# Shaping a minibinder against a Pontibacillus AAA ATPase

The target was an AAA ATPase from Pontibacillus.

Target sequence: MKRVMVVGCPGAGKSTFSKHLGSVLNEEVYHLDQLFWLPGWVMREREEFISMQQEVMNQESWVIDGNFGATLPVRLEKADTVIWLDPPREVCLYRILKRYALNRNRTRPDMGEGCEEKLDWEFMKYVWNFNRDKRPKLKERLHKASLHKTVHIIKTTKDAERFLENVKIIKQGSTP

Starting binder sequence: MKSLSRELREALREARRLYEKAERTGSPEDIEEVKRSAQRIARRFGYGAEGLAELIFDFFWGQ

Here is the predicted structure of the unmutated complex.
């Protein structure tokens, strides 16, 4: 695999998985949310953001992590491999709640004095409804893509770990 | 984005309006207002950086 997309629901573990994959492949990982944000919560201009993705995809090899549905078809065209992290929505929500619980009593530098981690129904509804609102179109696109490129669907942490170990073994055996 | 609350949709529409203004003017004050609108959405509705980026991008320019 040389040109890899990583996609999935919030809480699916995309960023962690992508960083591990990049380490195993000895490849730089591009996180789309980090390309979207300029310092201080400043949104990158739309055409610049699209152009940056295209520049990354012009390279011989890359790992790109993120959904960003409006440009997903462009990345699908260029990728040779898609990795879909698709754990149950209950697992995704649990991971988000766990992260909140671990951070609830800590002041965050980006949130200022007196700000605390807050759990909000709106984001939890978004995560829960991802299966209704976003997943069907994603599944359809990836099913069509699987006819002419490699698509991996990973549903558990154990399967993700096994996948990464298998990639590492293959990479080591193929290194001249 | 059918599942989004009315309040979140209105906040996203306002953020888009401010963004379009900042693109036209290029003024530092207009850019600052877009930044503040994104921060307000993140705090009020519990979105982190990744989730908000995907929400904004898809709301502004996707379906």
């Amino acid at each position: 695999m040389k040109r890899v997309m990583v996609v999935g629901c919030p809480g699916a573990g995309k960023s962690t998985f992508s960083k591990h994959l990049g380490s195993v492949l000895n490849e730089e990982v591009y996180h789309l949310d980090q390309l979207f944000w300029l310092p201080g919560w400043v949104m990158r201009e739309r055409e610049e953001f699209i152009s940056m993705q295209q520049e990354v995809m012009n390279q011989e090899s890359w790992v790109i992590d993120g959904n960003f549905g409006a440009t997903l078809p462009v990345r699908l065209e260029k990728a040779d491999t898609v990795i879909w992290l698709d754990p149950p929505r209950e697992v995704c929500l649990y991971r988000i709640l766990k992260r909140y619980a671990l951070n609830r009593n800590r002041t965050r530098p980006d949130m200022g004095e007196g700000c605390e981690e807050k759990l909000d129904w709106e984001f939890m509804k978004y995560v829960w409804n991802f299966n209704r609102d976003k997943r069907p179109k994603l599944k359809e696109r990836l099913h069509k893509a699987s006819l002419h490129k490699t698509v991996h669907i990973i549903k558990t942490t154990k399967d993700a770990e096994r996948f990464l170990e298998n990639v590492k073994i293959i990479k080591q055996g193929s290194t001249p | 984005m059918k599942s989004l609350s009315r309040e979140l949709r209105e906040a996203l529409r306002e953020a888009r309006r401010l963004y379009e203004k900042a693109e036209r003017t290029g003024s530092p004050e207009d850019i600052e207002e877009v930044k503040r609108s994104a921060q307000r959405i993140a705090r009020r509705f519990g979105y982190g950086a990744e989730g908000l980026a995907e929400l904004i991008f898809d709301f502004f320019w996707g379906q």

Nothing was tested at the bench; all structures and effects on binding were computed predictions.

## The second helix and its neighboring loops

The first design, K35R/A49I, lowered predicted binding relative to the starting binder. Lys35 had rested against the target's Gly40, Trp41 and Val42, whereas arginine reached only Val42. Ile49 kept alanine's backbone hydrogen bond to target Trp37 and added packing against Trp37 and Trp41. Despite that added contact, the pair was dropped.

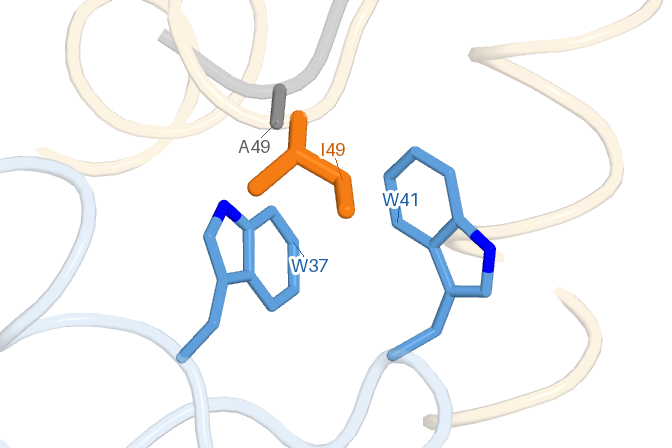
A49I beside target Trp37 and Trp41, with the old side chain gray, the new one orange and target residues blue. Throughout, dashed lines are the polar contacts of just the one model drawn; the discussion ignores those that don't recur across predictions.

With L4M/E23Q/F45Y, the binder was predicted to bind less strongly. Gln23 replaced a like-charge encounter with target Glu45 by a hydrogen bond, Met4 only grazed target Glu122, and Tyr45 lay against Glu122 as phenylalanine had. These contacts did not explain the decline.

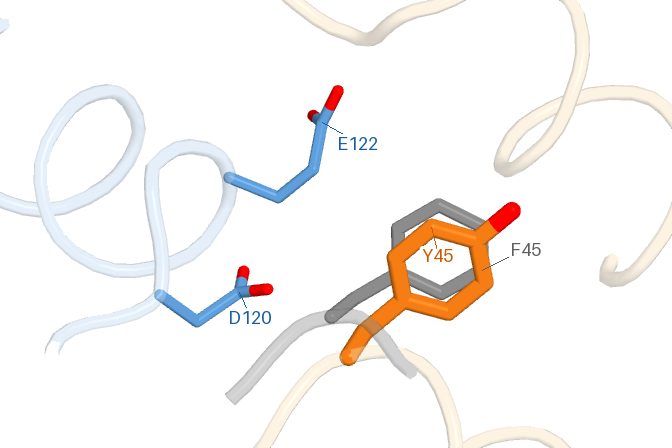
F45Y near target Asp120 and Glu122.

The computed affinity of the G48P design also declined. Gly48, in the loop before the third helix, had skimmed target Trp41. Proline met target Phe123 instead, while the binder's Leu8 lost contact with target Glu122. Proline restricts the backbone, which may have suited this loop poorly.

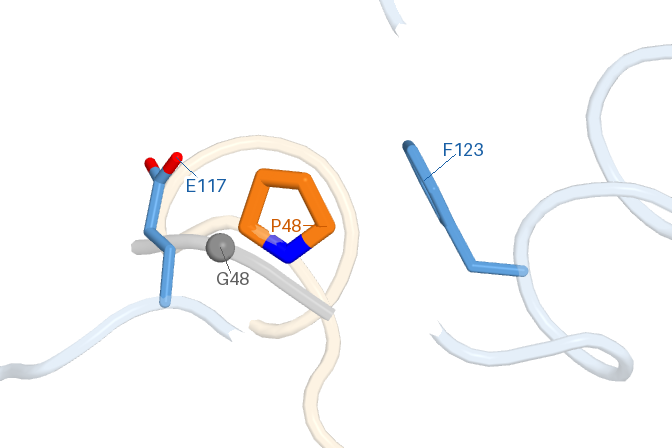
G48P with target Glu117 and Phe123.

Taken together, I31Q/K35A appeared to favor binding in the model, and this design became the current lead. Gln31 gave up isoleucine's faint contact with target Val42, while Ala35 still sat against Trp41 and Val42 but no longer reached Gly40. A small, helix-favoring residue may fit here better than lysine or arginine, although neither change was tried alone.

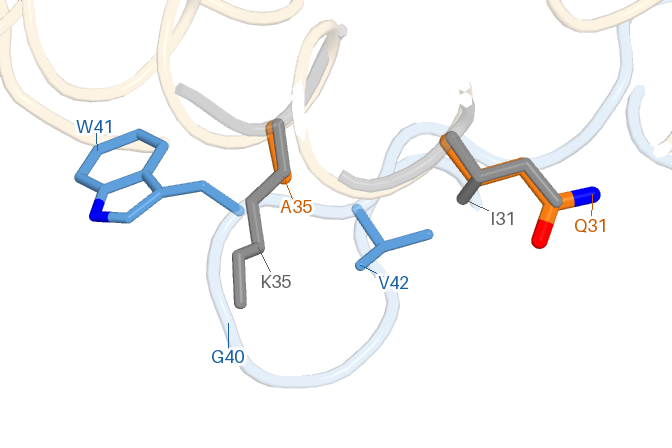
K35A and I31Q beside target Gly40, Trp41 and Val42.

The A38G/R44I design showed greatly reduced predicted binding. Ala38 had packed against target Trp37, but glycine merely brushed Trp41 and Met43. Position 44 remained peripheral. New contacts formed elsewhere, yet the binder's Ala49 and Tyr19 lost their hydrogen bonds to target Trp37 and Arg46, respectively. Removing alanine's methyl group may have loosened both the helix and its seating, though R44I could have contributed.

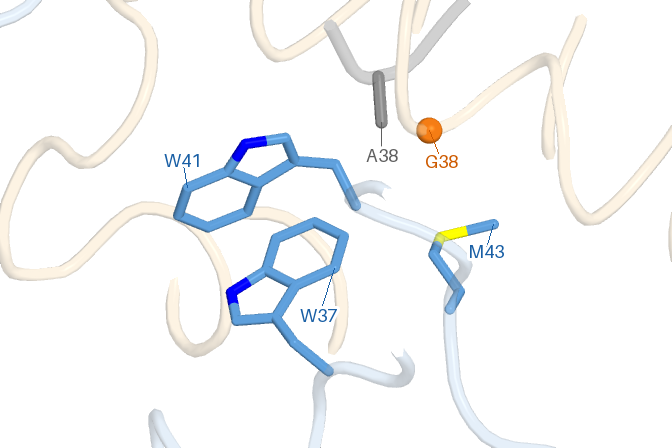
A38G among target Trp37, Trp41 and Met43.

F45H brought modelled binding down from the current lead. Histidine lay against target Glu122 just as phenylalanine had, so the contacts offered no explanation. The position may prefer a nonpolar ring.

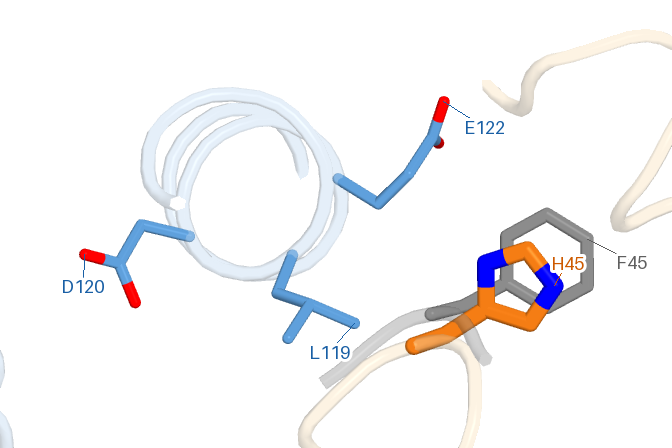
F45H near target Leu119, Asp120 and Glu122.

## The binding face of the third helix

Carrying E54W, the binder was expected to bind far less strongly. Glu54 had formed hydrogen bonds to the backbone and side chain of target Asn67 while nestling against Asn67 and Phe68. The tryptophan design could not be placed reliably, so its contacts were unknown. The bulky ring probably could not replace glutamate's polar interactions.

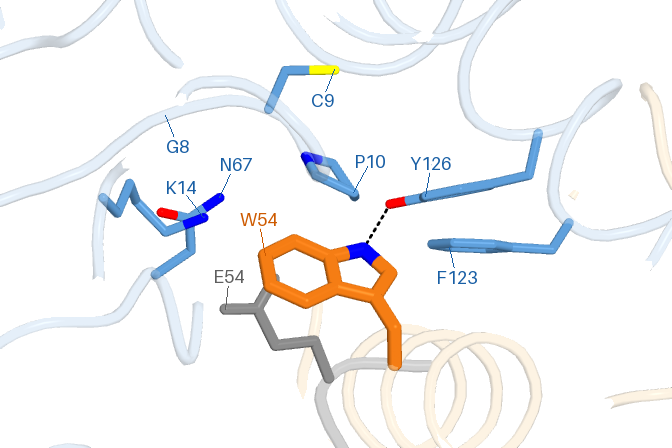
E54W with target residues including Pro10, Lys14 and Asn67.

In silico, the affinity of R44V/D58E was on par with the current lead, which was retained. Asp58 had made a hydrogen bond to the backbone of target Gly69 and a salt bridge to Lys134, whereas the longer glutamate scarcely reached Lys134. Val44, like arginine, only grazed target Asp120. The aspartate's bonds thus seemed dispensable, unless valine compensated for them.

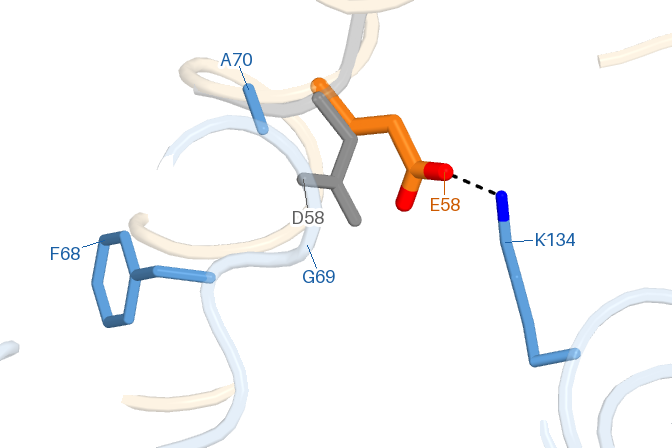
D58E beside target Phe68, Gly69, Ala70 and Lys134.

As a group, F45Y/F57I/W61E appeared to disfavor predicted binding strongly. Phe57 had occupied a largely hydrophobic pocket formed by the target's Phe36, Phe49, Phe68, Ala70 and Thr71, but isoleucine reached only Phe36 and Phe68. The binder's Ile56 also lost target Phe36, and Asp58 lost its bond to target Gly69. Glu61 exchanged packing against target Arg46 for a salt bridge and touched Ala70, while Tyr45 stayed against target Glu122. An underfilled pocket was a plausible cause, but F57I was not isolated.

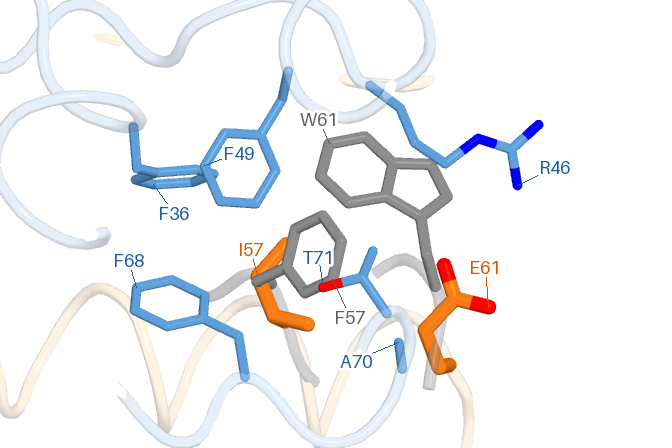
F57I and W61E with target Phe36, Arg46, Phe49, Phe68, Ala70 and Thr71.

## The connecting loop and the C-terminal end

The Y47F design showed improved predicted binding and became the current lead, joining Phe47 to Gln31 and Ala35. Both rings packed against target Phe123 and Tyr126. Because only a hydroxyl group was removed, the likely inference is that this aromatic patch prefers a nonpolar partner: burying a hydroxyl costs energy unless a hydrogen bond repays it.

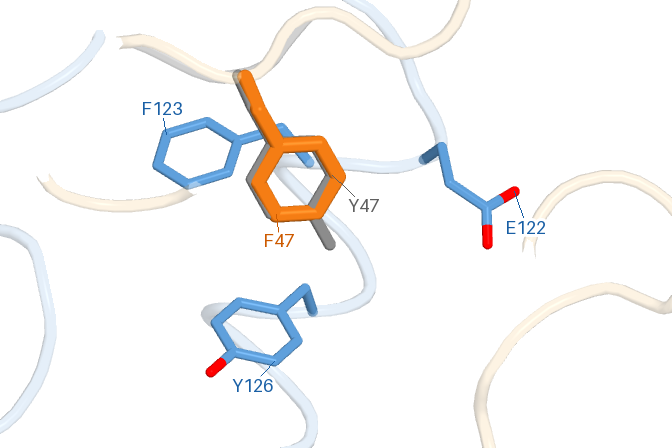
Y47F beside target Glu122, Phe123 and Tyr126.

Q63E left modelled binding level with the current lead and was not kept. The terminal glutamine had no lasting partner, whereas glutamate formed a salt bridge with target Lys137. An ion pair on a mobile chain end may gain little, since water competes for both charges.

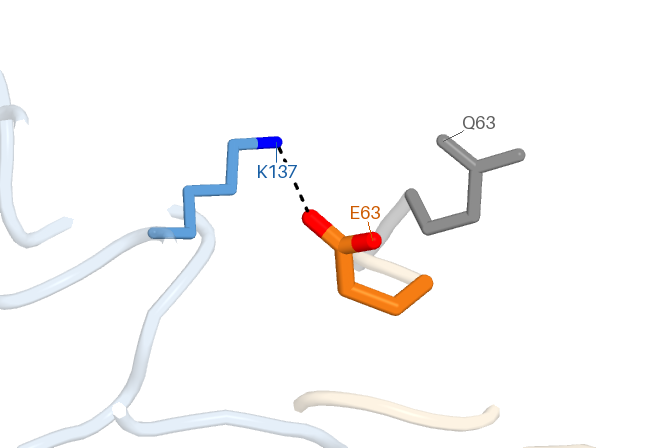
Q63E and target Lys137.

With Q39R/W61Y, the binder was predicted to bind about as strongly as before, and the current lead stood. Arg39 preserved glutamine's packing against target Trp41, and Tyr61 preserved tryptophan's against target Arg46. Both positions seemed to tolerate a substitute that covered similar surface.

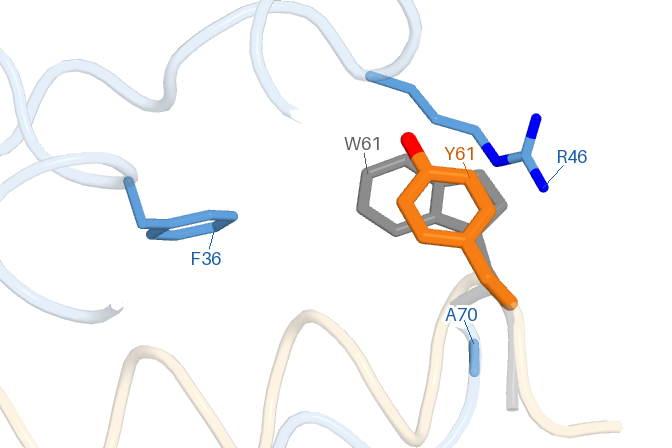
W61Y near target Phe36, Arg46 and Ala70.

The computed affinity of E23Y/G48W roughly matched the current lead, and the pair was set aside. Tyr23 replaced the like-charge approach to target Glu45 with packing. Unlike glycine, Trp48 spread across target Ile96, Arg99, Tyr100, Glu117 and Phe123 and hydrogen-bonded to the Lys118 backbone. However, the binder's Glu50 switched its salt bridge from target Lys14 to Arg99, and Glu54 lost its bond to the backbone of target Asn67. Gains and losses may have cancelled.

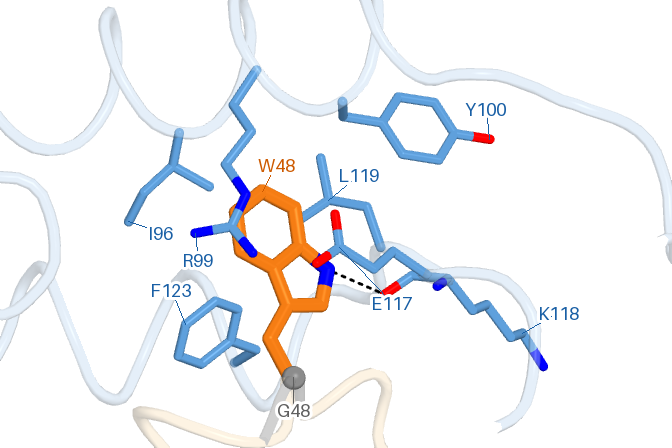
G48W among target residues including Ile96, Arg99, Tyr100, Lys118 and Phe123.

## The acidic cluster and the end of the second helix

Taken on its own, E54L appeared to disfavor binding sharply in the model. Leucine retained contact with target Phe68 but lost both hydrogen bonds to Asn67, and the binder's distant Ser3, Ser5 and Val34 also lost contacts. Together with E54W, this suggested that hydrophobic bulk could not replace hydrogen bonding here.

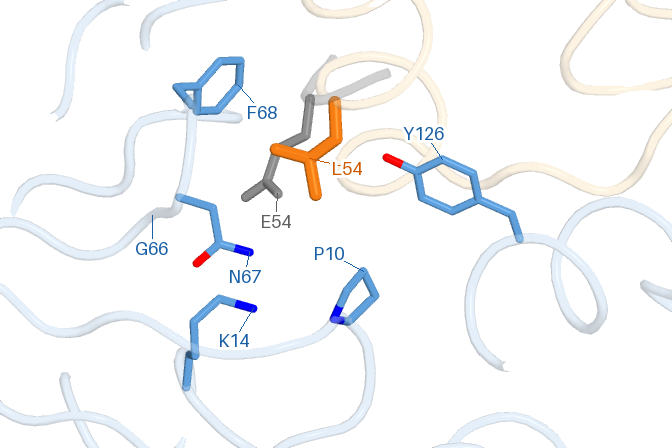
E54L with target residues including Lys14, Asn67 and Phe68.

The R43N/F45P/L52F design showed much weaker predicted binding, with no dependable placement on the target. In the current lead, Phe45 packed against target Glu122 and shared a backbone hydrogen bond with Phe123, Leu52 lay against target Trp37 and Trp41, and Arg43 brushed target Lys118. Proline may have distorted the helix end, or Phe52 may have crowded the tryptophans.

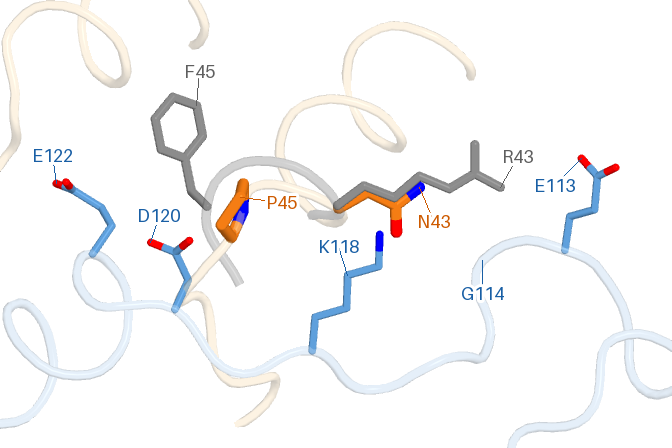
F45P and R43N laid onto the current lead's pose, near target Lys118, Asp120 and Glu122.

G51E/W61Y/Q63E raised predicted binding, and all three changes entered the current lead. Where Gly51 had made no stable contact, glutamate lay against target Pro10 and Phe123 and formed a salt bridge with Arg99. Tyr61 stayed against target Arg46, and Glu63 paired with target Lys137 and Arg141. The latter two changes had appeared in neutral designs, which pointed toward Glu51, but a joint effect could not be excluded.

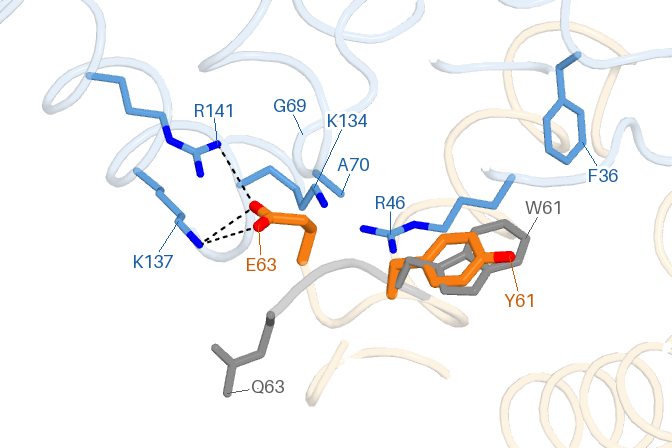
Q63E and W61Y with target residues including Arg46, Lys137 and Arg141.

Changed by R43H/F45A/E50D, the binder was expected to bind far less strongly. The shorter Asp50 lost glutamate's salt bridge to target Lys14 yet remained near the negative charge of Asp33. Ala45 still touched target Glu122 but lost the backbone bond to Phe123, while His43 made only glancing contacts. Either loss could have mattered, and the changes were discarded.

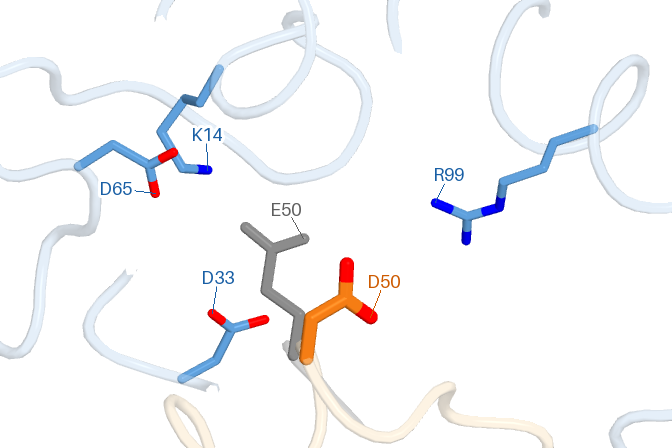
E50D among target Lys14, Asp33, Asp65 and Arg99.

## The whole interface

The best design combined I31Q/K35A/Y47F/G51E/W61Y/Q63E. It was predicted to bind far better than the starting binder, through a confidently modelled interface.

Final sequence: MKSLSRELREALREARRLYEKAERTGSPEDQEEVARSAQRIARRFGFGAEELAELIFDFFYGE

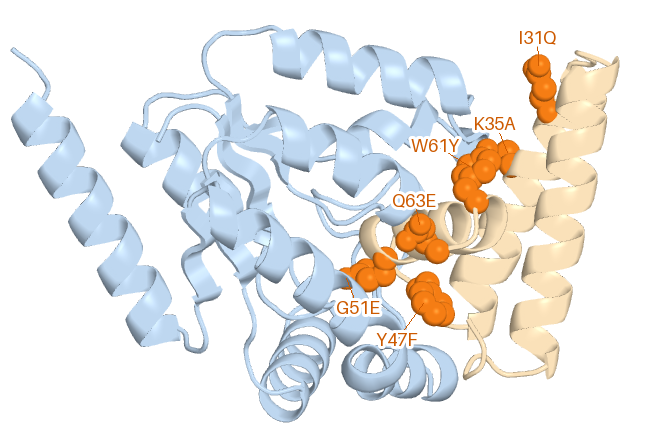
The final complex, with the target pale blue, the binder pale orange and side chains that differ from the start as orange spheres.

The predictions favored a binder that covered the target's aromatic surfaces with nonpolar side chains: Phe47 against target Phe123 and Tyr126, Phe57 in the pocket around target Phe36 and Phe68, and Ala35, Ala38 and Leu52 along target Trp37 and Trp41. Phenylalanine was also preferred at binder position 45.

They also favored glutamates that reached specific partners: Glu54 for target Asn67, Glu50 for target Lys14 and Glu51 for target Arg99, with Glu63 adding little alone. The evidence was clearest at binder positions 45, 47 and 54, where single changes shifted the outcome; the other preferences rested on combined changes.

The changes to avoid, by these predictions, were hydrophobic replacements for Glu54, histidine at 45 and proline at 48. Less certainly, they included proline at 45, glycine at 38 and smaller side chains at 50 or 57.